Editing a nanobody against a polyketide cyclase

The target, a polyketide cyclase from Actinomycetota (possibly one domain of it): MARYVGTVQSNRPADEVFEDLADFTSVAQWDPGVASCEHTGGRKGEVGCRFHVVQDTTGPDIGIDYAITEIEHPRRVVLRGTNAWLVSIDVIVVEPTATGCEVTYDATIKLKGPLALADPLMSLGLKRIGAKAKKGLTDHVNA

The starting nanobody: QVQLQESGGGLVQPGGSLRLSCAASGTPLNPINVGWYRQAPGKERELVASIVLFDSPIYAESVEGRFTISRDNVKNTLYLQMNSLKPEDTAMYYCRDGASDSWGQGTQVTVSS

Predicted starting complex, target first:
């Protein structure tokens, strides 16, 4: 199991930033590791809204199917991603501040199967991906 | 099940270069965790380089800047380009598929003048 938590600041209103990020198709605009994200089912902004994310790799295309499992407008959304190899739980929280808002992205990845024990290489890899994604997220919510 | 076969080891002088190959068969190389490890006589097996989580390369500090891990999707092969080789790089080198915890048989690298 690997976990990354990143916090960024925005000068934009919390409600506006939350609604943009809760539409997970936006992830393709800010996460440099994401090649595309398409809405695949359910109603946007509701539990059960589904997306298909394609990761940008030098190997084969890697798809992850996400669904909103919890949402509390306009502050918090939980997405669960899965494919053949992993489950990802991504929590996005947006809190108002005096000058705009603070966005927290909290991602947990667990490998499927009997080898799903803690793996320090997975933690390091997620930390590197998270650092790149944090830069993109910061730019996006301040654009 | 993935089957892994390393090649490209050999004897080389200090400062030289080698390119190791790990041919995968049975299934495609997994996209989540594949890498190279090495074991010198009397020492524990250690990480050399790994590609984790969608092309995130990680290197041991001792090889960073000298070694490059890569893969070829068409050939289903993992590579380790080793430059500026030193005697302390002498070891048996192993390919690993981290999703299935599968290992190859190893290929010997010997750096000696």
């Amino acid at each position: 199991m690997a976990r990354y938590v990143g916090t960024v600041q925005s000068n934009r209103p919390a409600d506006e930033v939350f609604e943009d990020l809760a539409d997970f198709t936006s992830v393709a605009q800010w996460d440099p590791g994401v090649a595309s994200c398409e809405h695949t089912g359910g109603r946007k902004g509701e539990v059960g809204c589904r997306f298909h994310v394609v990761q940008d790799t030098t190997g084969p295309d890697i798809g992850i199917d996400y669904a909103i499992t919890e949402i509390e407008h306009p502050r918090r959304v939980v997405l669960r991603g899965t494919n053949a190899w992993l489950v990802s739980i991504d929590v996005i929280v947006v809190e108002p501040t005096a000058t705009g808002c603070e966005v927290t992205y909290d991602a947990t990845i667990k490998l499927k199967g009997p080898l799903a024990l803690a793996d320090p290489l997975m933690s390091l890899g997620l930390k590197r991906i998270g650092a790149k994604a944090k830069k993109g997220l910061t730019d996006h919510v301040n654009a | 099940q993935v089957q892994l076969q390393e090649s490209g080891g050999g004897l080389v002088q200090p400062g030289g270069s080698l390119r190791l190959s790990c041919a995968a068969s049975g299934t495609p190389l997994n996209p989540i965790n594949v890498g190279w490890y090495r074991q010198a006589p009397g020492k524990e097996r250690e990480l050399v380089a790994s590609i984790v989580l969608f092309d995130s390369p990680i290197y041991a500090e001792s090889v960073e800047g000298r070694f490059t891990i890569s893969r070829d999707n068409v050939k289903n092969t993992l590579y380790l380009q080793m430059n500026s080789l030193k005697p302390e790089d002498t070891a048996m080198y192993y390919c690993r598929d981290g999703a299935s915890d599968s290992w190859g048989q190893g290929t010997q690298v010997t750096v000696s003048s």

Residues are numbered sequentially along each chain, not by an antibody scheme. The target site has a largely hydrophobic helical side, from Pro114 to Ile129. Beside it lie strand residues such as Ile62 and Ile64, the loop residue Trp85, and a loop from Thr57 to Pro60. All structures and changes in binding described here are computed, not measured. Each variant is made from the best design so far, called the reference, and compared with it.

1. The variant with Asp55 changed to Thr, in CDR2, is predicted to engage the target less strongly than the starting design. Asp55 lies against target Thr57 and Thr58 and hydrogen-bonds to the latter's backbone and side chain. With Thr, the complex cannot be modelled reliably. A hydroxyl is probably a poor substitute for the carboxylate here, and Asp stays.

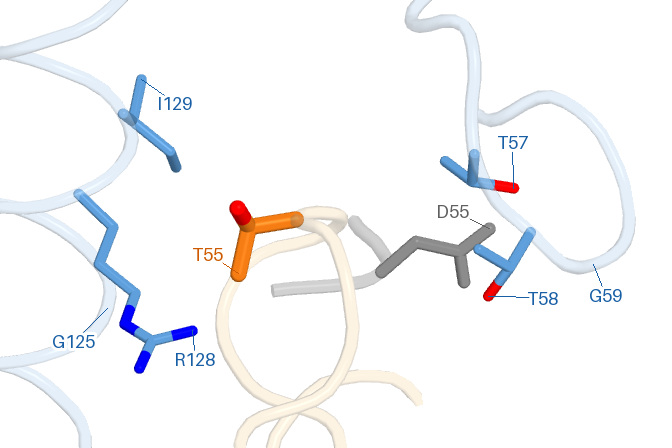
Asp55 to Thr near target Thr57, Thr58 and Gly59, with the old side chain gray, the new one orange and target residues blue. These views use one predicted model apiece and draw its polar contacts as dashes; only those that persist from model to model count as bonds in the text.

2. Changing Leu53 to Asp, in CDR2, reduces predicted binding. Leu53 rests on Met122, Gly125, Leu126 and Ile129 of the target helix, whereas the variant has no dependable placement. Burying a charge against this nonpolar surface is likely to be costly, and Leu is kept.

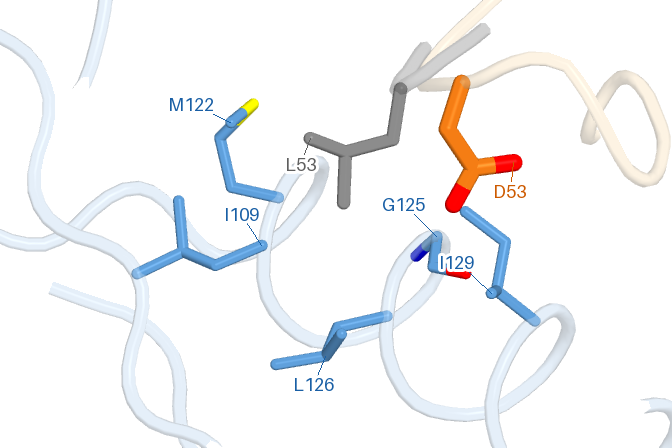
Leu53 to Asp, overlaid on the earlier design's pose, near target Met122, Leu126 and Ile129.

3. There is reason to expect that changing Ser56 to Ala, in CDR2, makes binding stronger. Ser only grazes target Gly125, Arg128 and Ile129, while Ala packs against Gly125 and Ile129. A methyl group plausibly suits this close, nonpolar spot better than a hydroxyl. Binder Pro31 also gains target Pro60, and binder Phe54 gains Ile109 and Ile129. Binder Ile32 loses target Met122, and binder Asn33 its hydrogen bond to target Asp119. This variant becomes the reference.

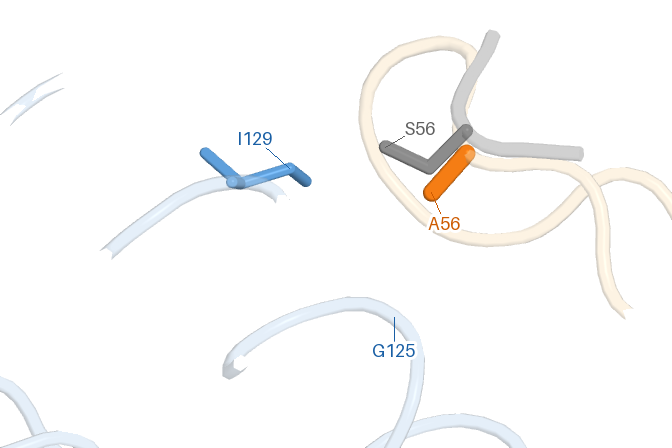
Ser56 to Ala beside target Gly125 and Ile129.

4. The variant with Asn33 changed to Val, in CDR1, is predicted to engage the target far less strongly than the reference. Asn touches target Leu115 and Met122, but Val reaches only Met122. Binder Pro31 loses target Pro60, and binder Phe54 loses Ile64 and Ile109. The branched side chain may shift how the loops sit, so Asn remains.

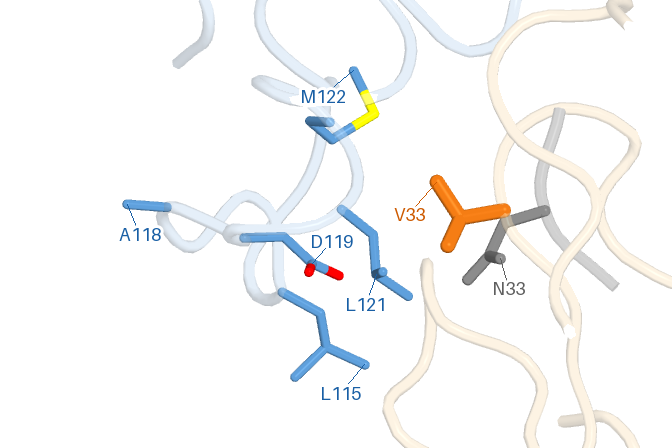
Asn33 to Val near target Leu115, Asp119 and Met122.

5. The predicted effect of changing Gly98 to Tyr, in CDR3, is to reduce binding. Gly scarcely meets target Pro114 and Leu115. Tyr packs against Leu115 and Asp119 and hydrogen-bonds to the backbone of Ala118 and Asp119. Binder Ile32 gains target Leu111, and binder Asn33 recovers its bond to Asp119. These added contacts do not explain the decline, and the edit is dropped.

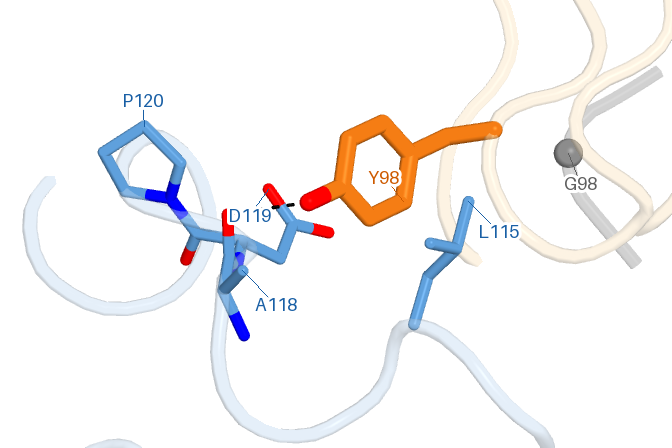
Gly98 to Tyr beside target Leu115, Ala118 and Asp119.

6. Changing Asp55 to Glu is expected to make binding much weaker. The hydrogen bonds from Asp to target Thr58 give way to an uncertain binding arrangement. Glu keeps the charge but is one methylene longer, which suggests that the exact reach of the carboxylate matters. The reference stands.

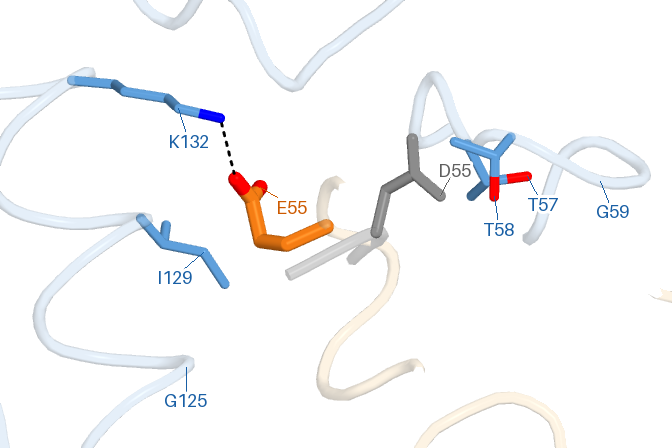
Asp55 to Glu near target Thr57, Thr58 and Gly59.

7. The variant with Asp55 changed to Ala engages the target far less strongly in the prediction. Ala has no side-chain group to bond with target Thr58, and the complex is again poorly defined. Taken with Thr and Glu, this implies that the loop needs both the chemistry and the length of Asp, which is retained.

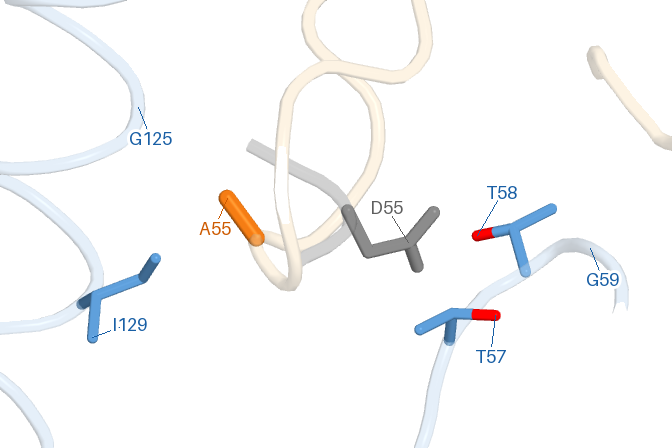
Asp55 to Ala near target Thr57, Thr58 and Gly59.

8. Changing Ile32 to Phe, in CDR1, sharply reduces predicted binding. Ile fits among target Ile62, Trp85 and Leu115, but no trustworthy complex emerges with Phe. Both are hydrophobic, so the rigid ring is probably too large or wrongly shaped for the space. Ile stays.

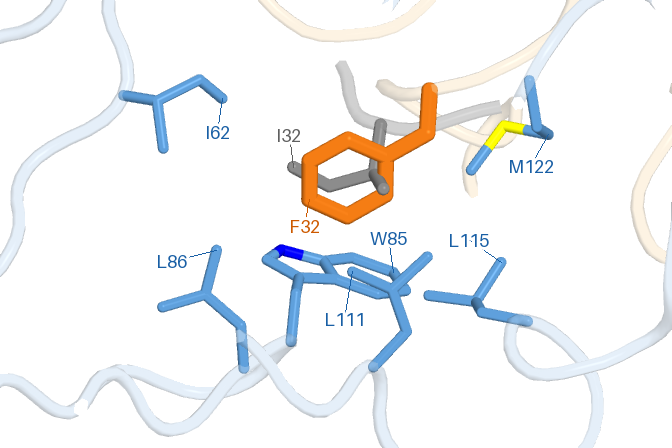
Ile32 to Phe among target Ile62, Trp85 and Leu115.

9. Changing Pro31 to Ala in CDR1 together with Phe54 to Leu in CDR2 is expected to make binding much weaker. Pro31 contacts target Pro60, Ile62 and Trp85, and Phe54 contacts target Gln55, Ile62, Ile64, Leu86 and Ile129, along with Ile109. The variant cannot be placed with confidence. Both edits remove nonpolar surface, but their effects cannot be separated, and neither is kept.

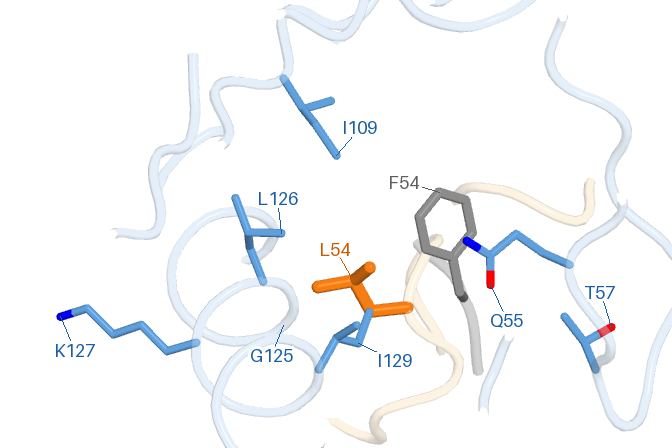
Phe54 to Leu, overlaid on the earlier design's pose, near target Gln55, Ile109 and Ile129.

10. The variant with Ala56 changed to Leu is predicted to engage the target far less strongly than the reference. Leu keeps target Gly125 but exchanges Ile129 for Arg128. Binder Phe54 also loses Ile129, Pro31 loses target Pro60, and Asn33 loses target Met122. Binder Ile32 gains target Leu111 and Met122, and Asn33 bonds to Asp119 again, evidently without compensating. Leu seems too bulky to let CDR2 sit close to the helix, so Ala remains.

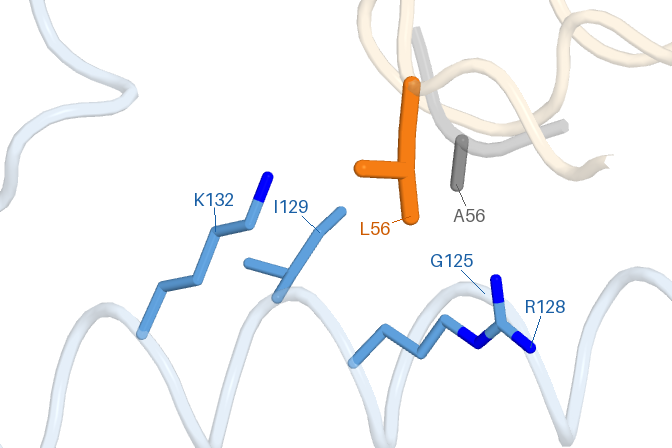
Ala56 to Leu beside target Gly125, Arg128 and Ile129.

11. The combined effect of Leu29 to Phe in CDR1 and Gly98 to Val in CDR3 is to improve predicted binding. Residue 29 merely brushes target Pro60 before and after. Val98 packs against target Leu115, which Gly hardly reached, and the binder's framework residue Arg71 gains a hydrogen bond to target Thr58. A compact nonpolar group may suit Leu115 better than Tyr does, although neither edit can be credited alone. Both enter the reference.

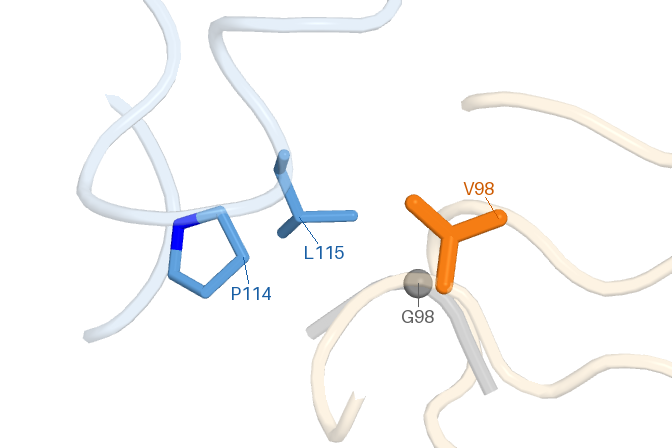
Gly98 to Val beside target Pro114 and Leu115.

12. There is reason to expect that changing Ala99 to Val, in CDR3, makes binding much weaker. Either residue touches target Leu115, but with Val, binder Asn33 loses target Met122 and binder Arg71 loses its bond to Thr58. The extra bulk adds no new partner and may nudge the nanobody out of position. Ala is kept.

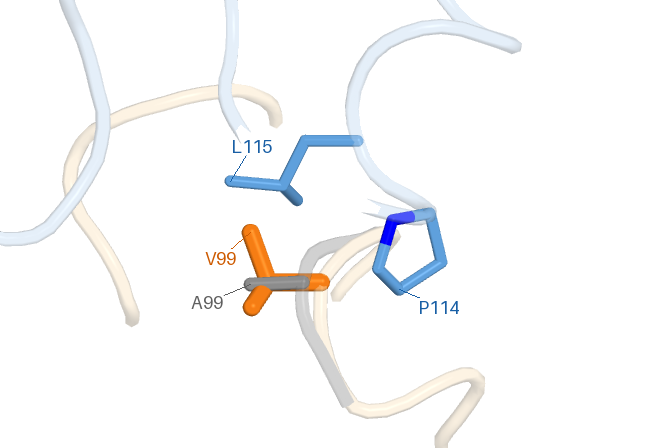
Ala99 to Val beside target Pro114 and Leu115.

13. The variant with Ile58 changed to Glu, in CDR2, is predicted to engage the target far less strongly. Ile lies on target Leu124 and Gly125, while the Glu variant has no well-defined position. Although target Arg128 is nearby, this patch apparently needs hydrophobic cover more than an opposite charge. The reference is unchanged.

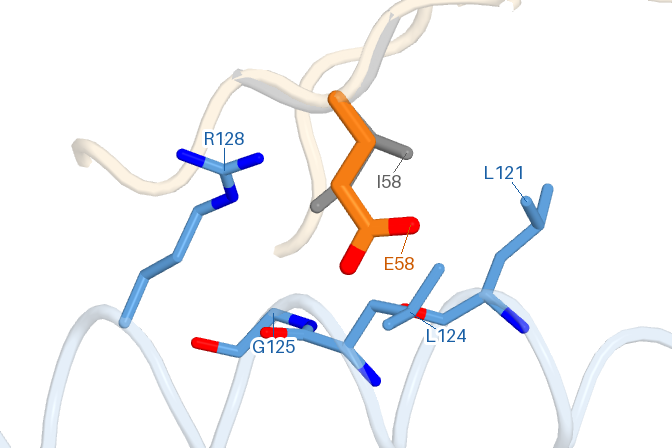
Ile58 to Glu, overlaid on the earlier design's pose, near target Leu124, Gly125 and Arg128.

14. Changing Pro57 to Phe, in CDR2, improves predicted binding. In the reference, Pro is only marginally in contact with target Arg128. Phe57 makes a backbone hydrogen bond to it, as Pro57 did in the starting design, and binder Ile58 gains target Leu121. The new ring shows no packing of its own, so the benefit may come from freeing the backbone from proline's constraint. This variant becomes the reference.

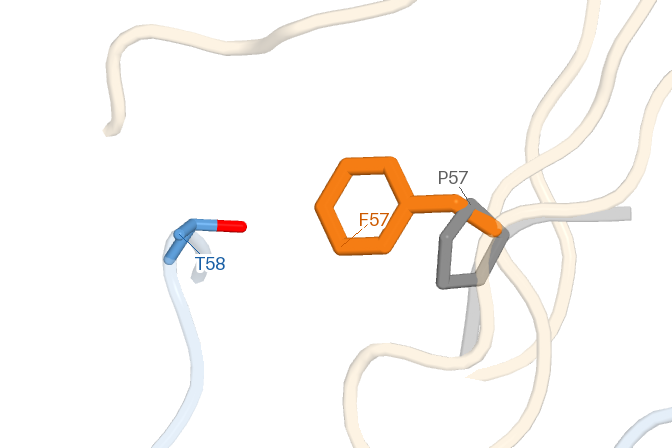
Pro57 to Phe, shown with target Thr58.

15. Changing Pro31 to Leu together with Ala56 to Leu is expected to make binding much weaker. In the reference, Pro31 meets target Pro60, Ile62 and Trp85, and Ala56 meets Gly125 and Ile129. The variant yields no reliable complex. Leu56 is already unfavorable alone, so the result says little about Leu31. Neither edit is adopted.

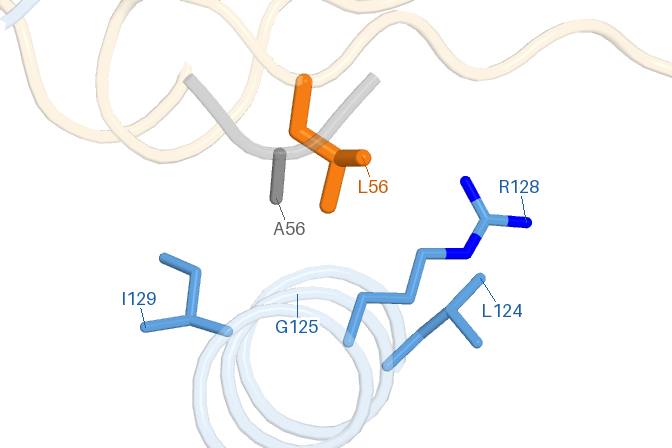
Ala56 to Leu near target Gly125, Arg128 and Ile129.

16. The variant with Phe54 changed to Asp engages the target far less strongly in the prediction. Phe sits among target Gln55, Ile62, Ile64, Leu86 and Ile129, and with Asp the docking becomes uncertain. A small charged group probably leaves this mostly hydrophobic pocket unfilled and is costly to bury. Phe stays.

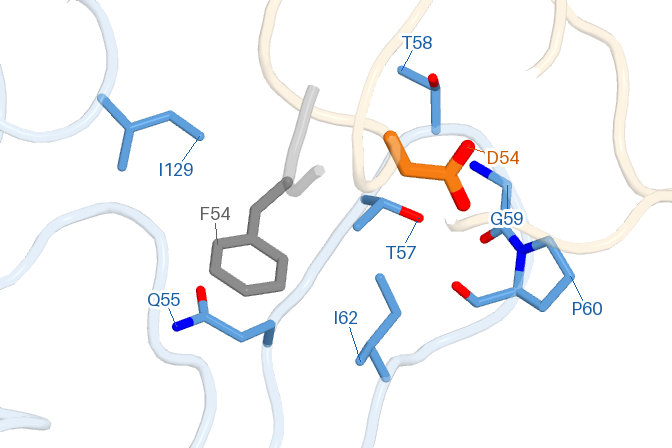
Phe54 to Asp, overlaid on the earlier design's pose, near target Gln55, Ile62 and Ile129.

The best design is variant 14, which carries Leu29 to Phe, Ser56 to Ala, Pro57 to Phe and Gly98 to Val. Its interface is modelled with confidence, and it is predicted to bind far better than the starting design.

Its sequence: QVQLQESGGGLVQPGGSLRLSCAASGTPFNPINVGWYRQAPGKERELVASIVLFDAFIYAESVEGRFTISRDNVKNTLYLQMNSLKPEDTAMYYCRDVASDSWGQGTQVTVSS

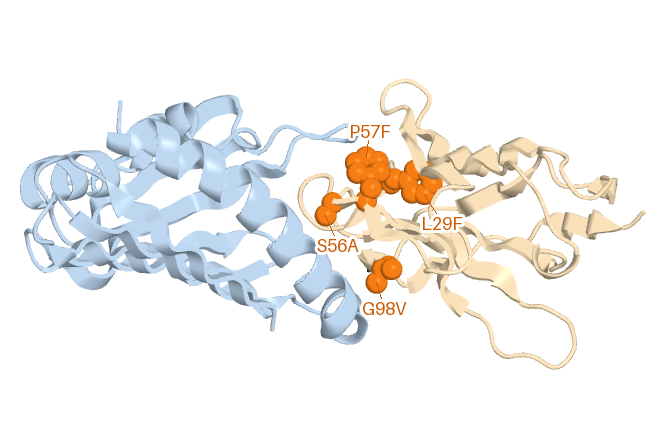
The final complex, with the target pale blue, the binder pale orange and the side chains that differ from the start as orange spheres.

The predictions favor a binder whose CDR2 carries the interface. They favor hydrophobic Leu53 and Ile58 on the target helix, Phe54 in the pocket by target Ile62 and Ile64, and Asp55 bonded to target Thr58. Position 56 does best with a small, nonpolar residue, and position 57 does better with Phe than Pro. In CDR1, Pro31 and Ile32 cover target Ile62 and Trp85, and Asn is preferred to Val at 33. In CDR3, compact Val98 and Ala99 meet target Leu115, though Val98 is supported only in combination with Phe29. The changes to avoid are a negative charge at binder positions 53, 54 or 58, replacement of Asp55, added bulk at 32, 56 or 99, and Tyr at 98, despite its extra contacts.